Mutating an antibody Fv against the RGS domain of RGS2

The target was the RGS domain of human Regulator of G-protein signaling 2: AFDELLASKYGLAAFRAFLKSEFCEENIEFWLACEDFKKTKSPQKLSSKARKIYTDFIEKEAPKEINIDFQTKTLIAQNIQEATSGCFTTAQKRVYSLMENNSYPRFLESEFYQDLC

The starting Fv, with each chain numbered sequentially: VH: QVQLQESGAGLVKPSETLSLTCGVAGGSIGRYVASWIRQPPGKGLEWIGEIFSRGLTLYNPSLKSRVTISVDTSKSQFSLKLSSVTAADTAVYYCARSLSPLTKGPALAYWGQGTLVTVSS VL: DIQMTQSPSILSASVGDRVTITCRASQSILFGAAWYQQKPGKAPTLVIYDSSKLASGVPSRFSGTESGTEFTLTISSLQPDDFATYYCQQDSVDSTTFGQGTKLEIK

Backbone model:
């Protein structure tokens, strides 16, 4: 299952390599950044990490801009000044669903997956 | 049953490249994680890097610019090259292979006996 | 980079004692821990993998636990063969790190 793949270091590493070979690794990189963000306890570190995620993945023409709807981007932009642990949750869920529905089935047919087996 | 054996030169001149090979007998390496670890005399273990899935590598960030790990499944061997060595690279070098490719993380069940490599000025 | 603290660095104990060694990581995305035993002049041997699973041939007096970013190795009743140096290994998505080691010495 997709959740089990993401819980294995080498499964995750193979999936990241597959996405890189298809030039679409921004979704998994965003998802991983959000997982790290959610586990951050320091309020000072939360704020800095939130801004880095925003500049790397969310704002217009970000170097790793993810493909999410305008409403979700707008909500993140509004919440970034007072970032909480949940400020990326909606975007993270949407990116997870995109990967599970599109990327994951193609990965299962790839040589990257076959090498794990 | 699975046995690993490091081989290569035990003495390397400063600024040159350290090169080691690990032979694997009694098992395979293709789907497993193959790792290199070093231990300077009297000190702790330091992970150098690992290779899996016939080309996916992860390296210690502090060594990444100088390290190459490769695998030859037809010979059941994997190798380490560490460029631009200094006295700080003097250590016992171990090769290791994982227990299973699908544990949560690496579980290095099989280790070579280790080989001392000295960088002599 | 994983920043790790393994404690204590040196542990003095007697045969029969219960001892615990702790390894704590600075990163929040981790893939469990492995624990290794090393005797002088020998290669390390795997004791625990996936935080709590015993490696083949390891006595049941060894156990491991995981809580968040903190991992422990416990020996419930020390035997003479258990005096050695112990290392934890913890993984992030891009790397792995060994703890600095705990030397378990006879008191």
């Amino acid at each position: 299952a997709f959740d089990e793949l993401l819980a294995s270091k080498y499964g995750l590493a193979a999936f990241r390599a597959f996405l890189k070979s298809e030039f679409c690794e921004e979704n998994i990189e965003f998802w991983l950044a959000c997982e790290d963000f959610k586990k951050t306890k320091s309020p000072q570190k939360l704020s800095s990490k939130a801004r880095k995620i925003y500049t790397d993945f969310i704002e217009k023409e970000a170097p790793k801009e993810i493909n999410i709807d305008f409403q979700t981007k707008t909500l993140i932009a509004q919440n970034i000044q007072e970032a909480t642990s949940g400020c990326f949750t909606t975007a993270q869920k949407r990116v997870y669903s995109l990967m599970e529905n599109n990327s994951y089935p193609r990965f299962l047919e790839s040589e990257f997956y076959q090498d794990l087996c | 049953q699975v046995q690993l054996q490091e081989s290569g030169a035990g003495l390397v001149k400063p600024s040159e490249t350290l090169s080691l090979t690990c032979g694997v007998a009694g098992g395979s390496i293709g789907r497993y994680v193959a790792s290199w670890i070093r231990q300077p005399p009297g000190k702790g273990l330091e992970w150098i890097g690992e290779i899996f899935s016939r080309g996916l590598t992860l390296y210690n960030p502090s060594l990444k610019s100088r390290v190459t790990i490769s695998v030859d499944t037809s010979k059941s061997q994997f190798s380490l090259k560490l460029s631009s060595v200094t006295a700080a690279d003097t250590a016992v070098y171990y090769c290791a292979r994982s227990l299973s490719p699908l544990t949560k993380g690496p579980a290095l069940a099989y280790w070579g006996q280790g080989t001392l490599v000295t960088v002599s000025s | 980079d994983i920043q790790m603290t393994q404690s204590p660095s040196i542990l003095s104990a007697s045969v029969g004692d219960r001892v615990t060694i702790t390894c704590r990581a600075s990163q929040s995305i981790l893939f469990g821990a492995a624990w290794y035993q090393q005797k002088p002049g020998k290669a390390p041997t795997l004791v625990i993998y996936d935080s709590s699973k015993l490696a083949s041939g390891v006595p049941s007096r060894f156990s491991g636990t995981e809580s968040g970013t903190e991992f422990t190795l416990t020996i419930s009743s020390l035997q003479p063969d258990d005096f050695a140096t112990y290392y934890c290994q913890q993984d992030s998505v891009d790397s792995t790190t060994f703890g600095q080691g705990t030397k378990l010495e006879i008191k």

All structures and binding outcomes here were computed rather than measured.

1. The first mutant was VL I29R+D94E. In the starting design, VL I29 lay against target E35 and D36, and VL D94 formed a salt bridge with target R16. In sum, the predicted change was neutral, and the start remained the working design. VL R29 traded that packing for a backbone hydrogen bond to target K39, while VL E94 kept the bridge, which apparently tolerated a longer acid.

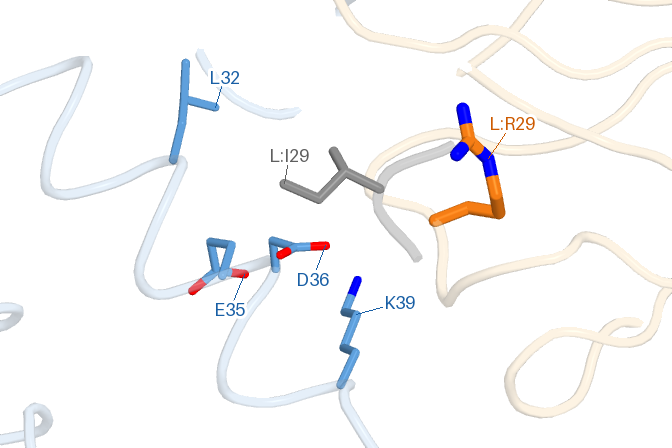
VL I29R beside target E35, D36 and K39, with the old side chain gray, the new one orange and target residues blue. In every panel, a dashed line is a polar contact in that particular model; some don't hold up in repeat predictions, and the text doesn't count them.

2. VH R31I+L58E replaced an arginine that packed against target C117 and hydrogen-bonded to its backbone, and a leucine that grazed target K9. Against the working design, predicted binding was weaker. No reliable pose emerged. Isoleucine cannot donate a side-chain hydrogen bond, which may have mattered, but the glutamate could equally have been responsible.

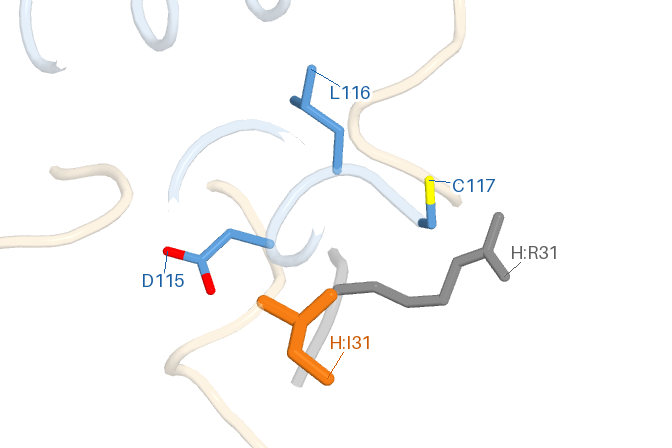
VH R31I with target D115, L116 and C117.

3. VH L56W + VL I29M changed the residues resting on target A17 and on target E35 and D36, respectively. By the model's reckoning, this mutant bound as well as the working design, which was retained. The pose shifted, VH W56 covered target Y10, A13 and A14, and the VL M29 backbone bonded to target K39. Losses elsewhere, including the salt bridge from VH R54 to target D115, may have offset the new packing.

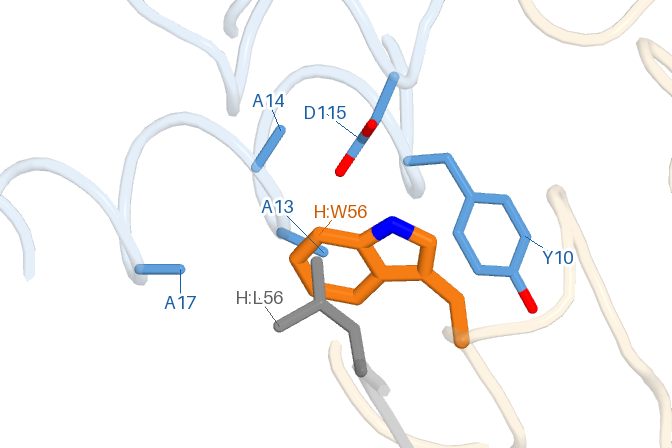
VH L56W among target Y10, A13, A14 and A17.

4. VH R31S+T103S shortened the arginine on target C117 and a threonine that brushed target S8. Predicted affinity stood level with that of the working design, so neither serine was kept. VH S31 only skimmed target L116 and C117, but the VH S103 backbone bonded to target S8, and VH S53 engaged target D115 and L116, perhaps compensating.

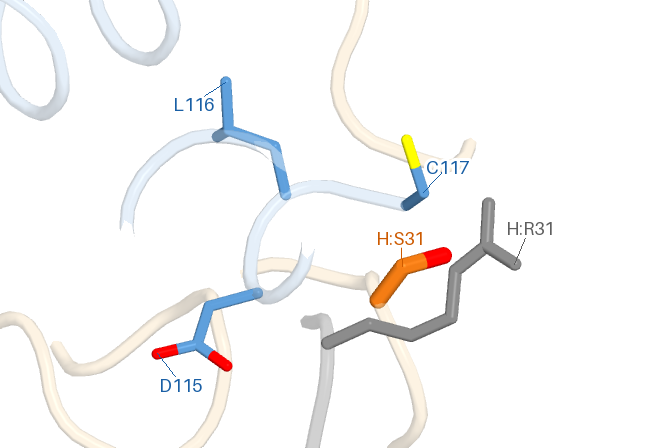
VH R31S near target D115, L116 and C117.

5. In VH E50L + VL F31Y, the old glutamate had a salt bridge to target K9 and hydrogen-bonded and packed with target Y10, while the phenylalanine covered target A7, S8 and K9. Benchmarked against the working design, the mutant ranked far lower for predicted binding. It could not be placed with confidence. Removing a countercharge for the lysine seemed the likeliest cause, although the added hydroxyl was not tested separately.

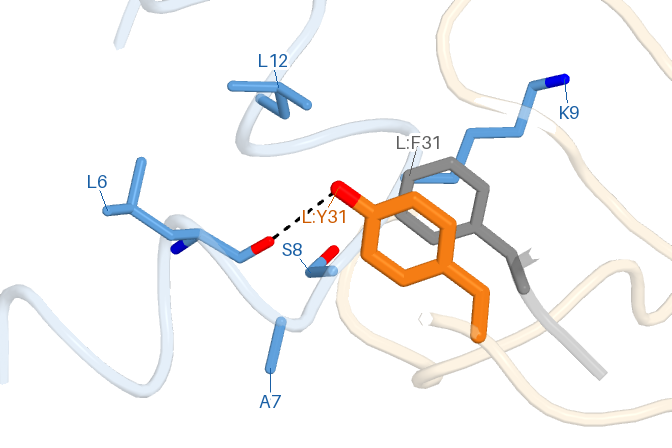
VL F31Y with target A7, S8 and K9.

6. VH S53G + VL S92W altered serines in marginal contact with target D115 and K9, respectively. Overall, this was a predicted setback. VH G53 made no consistent contact, and VL W92 still only grazed the lysine. VH L56 left target A17 and VH K104 lost its backbone bond to target K9, suggesting that the neighbouring loop contacts had been disturbed.

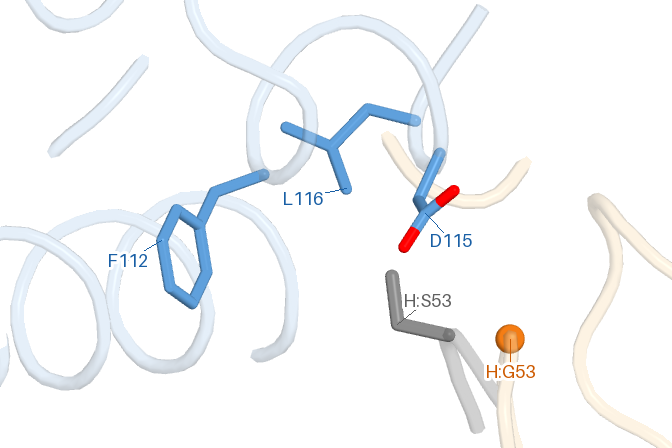
VH S53G near target F112, D115 and L116.

7. VH V33F+S53M + VL I29K changed the valine on target Y10, the serine beside target D115 and the isoleucine on target E35 and D36. Versus the working design, predicted binding was stronger, and all three mutations were carried forward. VH F33 spanned target K9, Y10 and A13, while VH M53 reached target A14, F112, D115 and L116. VL K29 merely brushed target K39, and VH E50 lost touch with target Y10. The larger hydrophobic VH side chains probably filled underused space, though neither was tested alone.

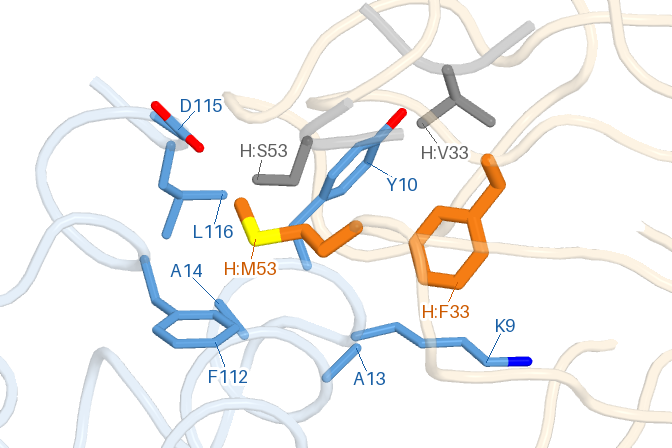
VH V33F+S53M against target K9, Y10, A13, A14, F112, D115 and L116.

8. VH R31S+M53S removed the arginine, now bonded to the backbone of target D115 and L116, and the methionine lying between target A14 and L116. The model judged this a weaker binder than the working design. VH S31 still bonded to target D115, but VH S53 scarcely reached target F112. Since VH R31S had been tolerated in mutant 4, lost methionine packing was the more plausible cause.

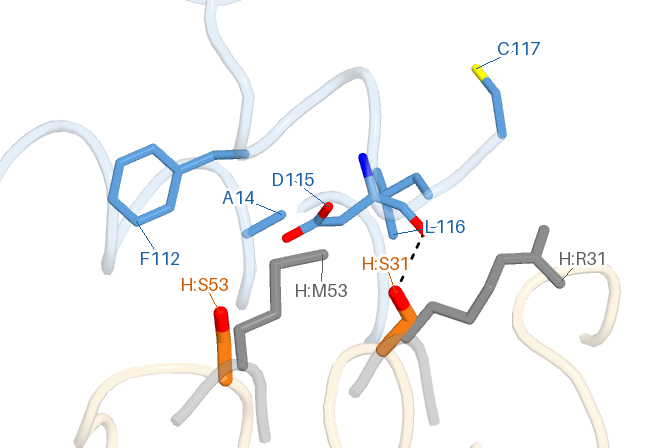
VH R31S+M53S with target A14, F112, D115, L116 and C117.

9. VH M53S + VL K29Y removed the same methionine along with the lysine at the edge of target K39. Expected affinity fell below that of the working design. VH S53 hydrogen-bonded to target D115, and the VL Y29 backbone to target K39. These polar contacts apparently did not make up for the nonpolar surface given up.

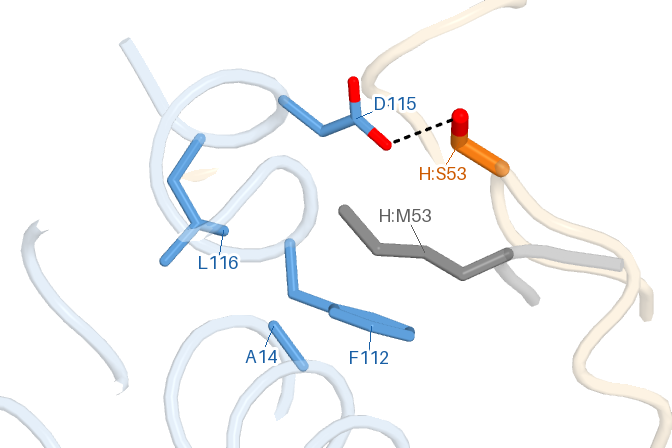
VH M53S beside target A14, F112, D115 and L116.

10. VH P101A + VL S28Q+V93D replaced a proline on target Y10, a serine on target K39 and a valine on target L12 and L32. Set against the working design, it ranked far lower for modelled binding, and gave no dependable pose. Placing a carboxylate against leucines or loosening CDR-H3 could each have been costly, but the effects could not be separated.

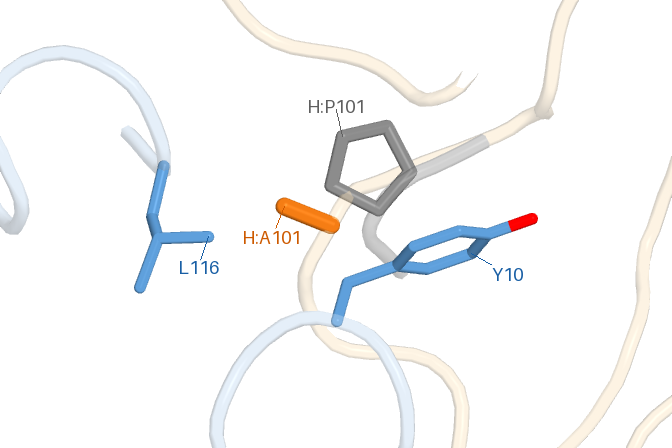
VH P101A with target Y10 and L116.

11. VH P106E + VL K29W+F31L changed a proline on target K9, the lysine near target K39 and the phenylalanine over target A7, S8 and K9. The net prediction was a neutral change, and the working design stayed. VH E106 added a salt bridge to target K9, and VL W29 lay on target E35 and K39, whereas VL L31 held only target K9. With the VH R54 bridge to target D115 also gone, gains and losses probably cancelled.

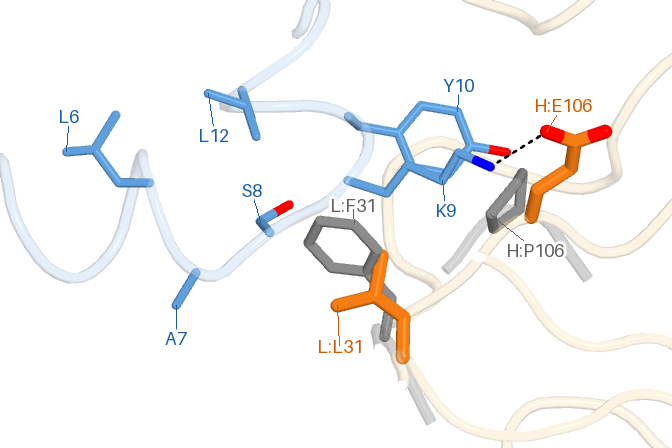
VH P106E + VL F31L around target A7, S8, K9 and Y10.

12. VH M53S+T103S took the methionine off target A14, F112, D115 and L116 and trimmed a threonine that skimmed target S8 and Y10. Relative to the working design, computed binding was slightly weaker. VH S103 behaved much like the threonine, while VH S53 kept only glancing contact with target F112 and D115. The reversion had now lost ground with three different partners, which argued for the methionine.

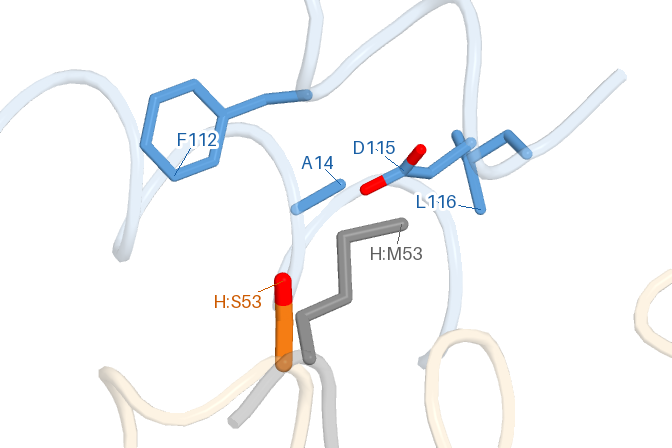
VH M53S facing target A14, F112, D115 and L116.

13. VH F33D+S100M replaced the ring on target K9, Y10 and A13 and a serine whose backbone bonded to target Y10. In the model's estimate, the mutant bound more weakly than the working design. In a shifted pose, VH D33 formed a salt bridge with target K9 and hydrogen-bonded and packed with target Y10, while VH M100 had no stable contact. Burying an acid may have cost more than its new bonds repaid, or the lost CDR-H3 bond may have mattered.

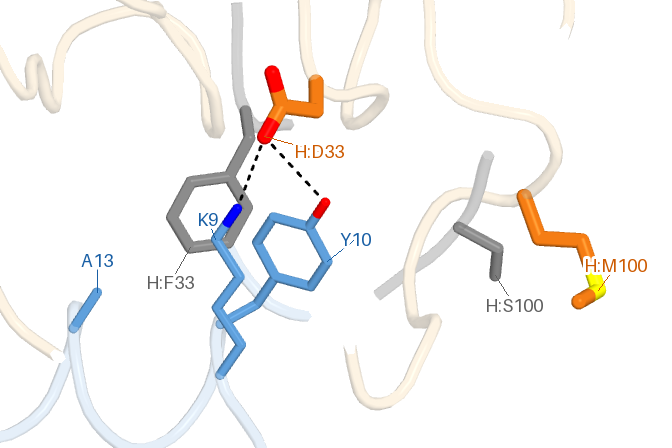
VH F33D+S100M with target K9, Y10 and A13.

14. VH G55Y+K104L changed a glycine with no persistent target contact and a lysine bonded backbone to backbone with target K9. Predicted affinity rose above that of the working design, and this mutant took its place. VH Y55 lay across target A13, A14, A17 and F112 and hydrogen-bonded to the F112 backbone, while VH L104 simply kept the existing bond. The tyrosine was the likelier contributor, since small alanines leave room for a ring to lie against a helix.

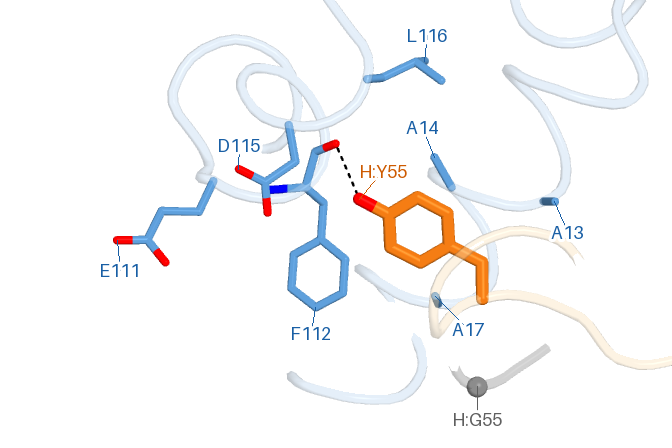
VH G55Y at target A13, A14, A17 and F112, with the old binder laid onto the new pose.

15. VH S98D + VL D91S exchanged a serine hydrogen-bonded to target Y10 and an aspartate salt-bridged to target K9. Compared with the working design, the mutant ranked lower for predicted binding. VH D98 kept the bond and added packing on the tyrosine, but VL S91 offered the lysine a neutral hydrogen bond in place of the bridge. As in mutant 5, poorer charge compensation of target K9 was a plausible reason.

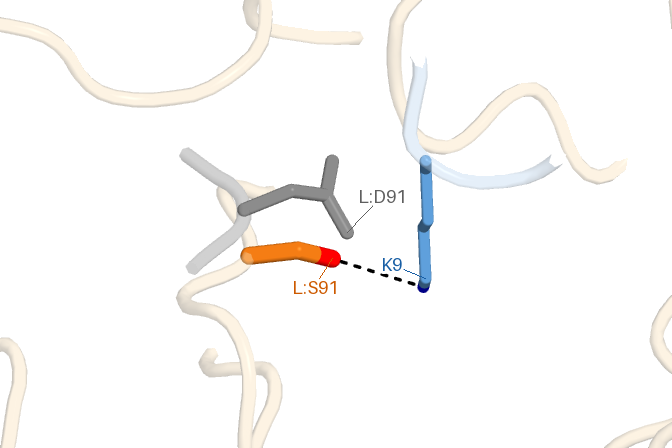
VL D91S next to target K9.

16. VH M53F+P101L + VL K29I altered the methionine, now resting on target D115, the proline on target Y10 and the lysine, now bonded to the backbone of target L6. Taken together, they were a large predicted setback, with no trustworthy pose to inspect. Mutant 10 had also lost VH P101 and fared as badly, hinting that the proline shaped CDR-H3, although a rigid ring at VH 53 might also have fitted poorly.

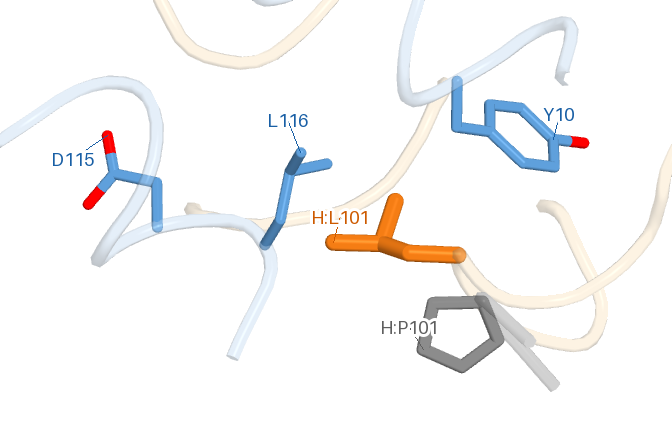
VH P101L with target Y10, D115 and L116.

17. VH S100G+L104K changed residues whose backbones bonded to target Y10 and K9, respectively, restoring the original lysine. Against the working design, predicted binding was slightly stronger, and both mutations were adopted. Both backbone bonds persisted, so the contacts did not explain the gain.

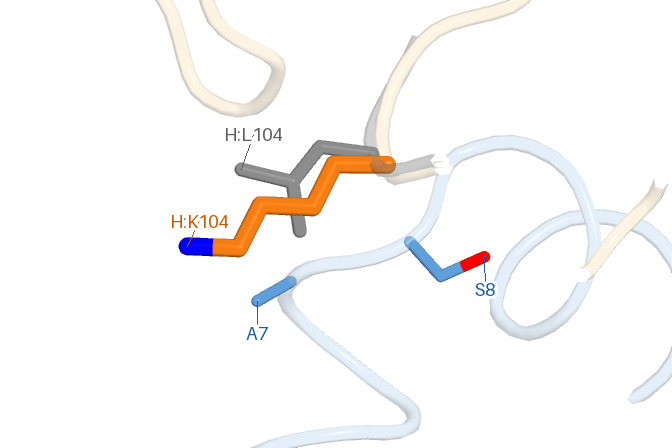
VH L104K near target A7 and S8.

18. VH F33T+M53Q+T103F replaced the ring on target K9 and Y10, the methionine on target D115 and the threonine bordering target S8 and Y10. The model rated it a far weaker binder than the working design. VH T33 retained only target Y10, VH Q53 bonded to the backbone of target D115, and VH F103 hardly engaged target A7, S8 and K9. VH R31 and F52 also lost packing. Reduced hydrophobic contact at VH 33 and 53 was a likely cause.

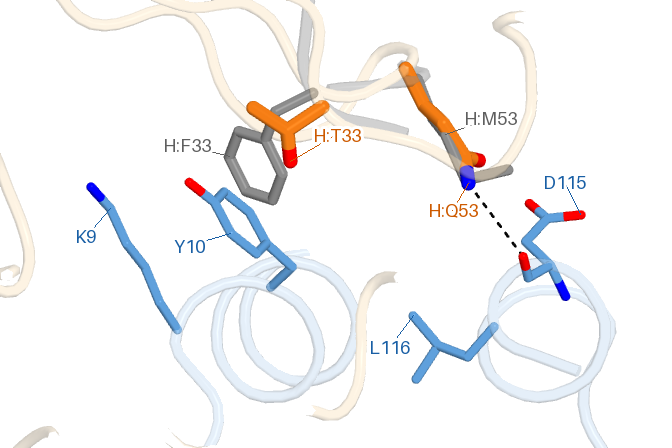
VH F33T+M53Q with target K9, Y10, D115 and L116.

19. VH R54W + VL S28D changed an arginine that lay on target F112 and bridged to target D115, and a serine on target K39. Modelled affinity stood below that of the working design. VH W54 packed against target D115 without pairing its charge, and VL D28 touched target K39 without forming a salt bridge. The lost bridge may have contributed, but mutants 3, 4 and 11 had shed it without net cost, so reduced packing around target F112, L116 and C117 probably mattered too.

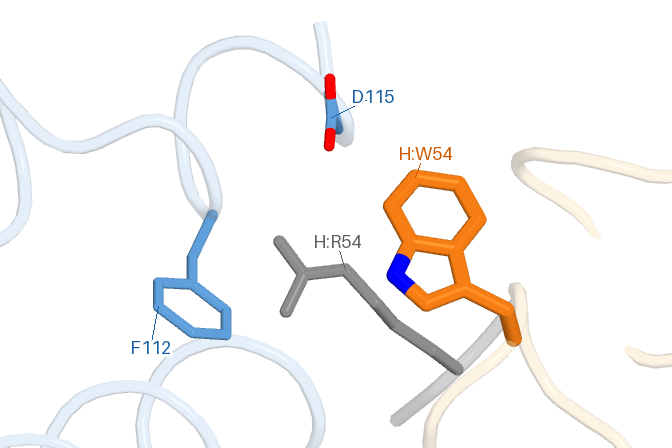
VH R54W beside target F112 and D115.

The best design overall was mutant 17, which differed from the start by VH V33F+S53M+G55Y+S100G + VL I29K. Its predicted binding was far better than that of the start, with moderate confidence in the modelled interface.

Its sequence: VH: QVQLQESGAGLVKPSETLSLTCGVAGGSIGRYFASWIRQPPGKGLEWIGEIFMRYLTLYNPSLKSRVTISVDTSKSQFSLKLSSVTAADTAVYYCARSLGPLTKGPALAYWGQGTLVTVSS VL: DIQMTQSPSILSASVGDRVTITCRASQSKLFGAAWYQQKPGKAPTLVIYDSSKLASGVPSRFSGTESGTEFTLTISSLQPDDFATYYCQQDSVDSTTFGQGTKLEIK

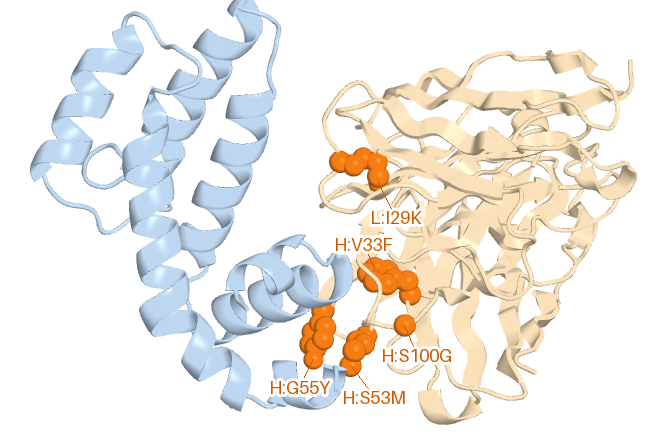
The final complex, with the target pale blue, the binder pale orange and side chains that differ from the start as orange spheres.

The predictions favored a binder that enclosed target K9 and Y10. The lysine was met by acids at VH 50 and VL 91, with aromatic rings at VH 33 and VL 31 alongside. The tyrosine was held by VH F33, F52, P101 and P106 and by hydrogen bonds from VH S98 and the CDR-H3 backbone. On the neighbouring surface, target A13, A14, A17 and F112 suited a tyrosine at VH 55, while the region around target D115 and L116 suited a flexible, hydrophobic methionine at VH 53 and arginines at VH 31 and 54. VL V93 supplied a nonpolar contact for target L32, whereas VL 29 accepted varied side chains.

The predictions disfavored mutants that removed either acid from target K9, put small or polar residues at VH 33 or 53, replaced VH P101, exchanged VH R54 for tryptophan or brought a charge to VL 93. Added bulk looked useful chiefly where it found nonpolar surface to cover, and new polar bonds seldom appeared to replace lost packing. Because every mutant combined mutations, these preferences for individual positions remained inferences.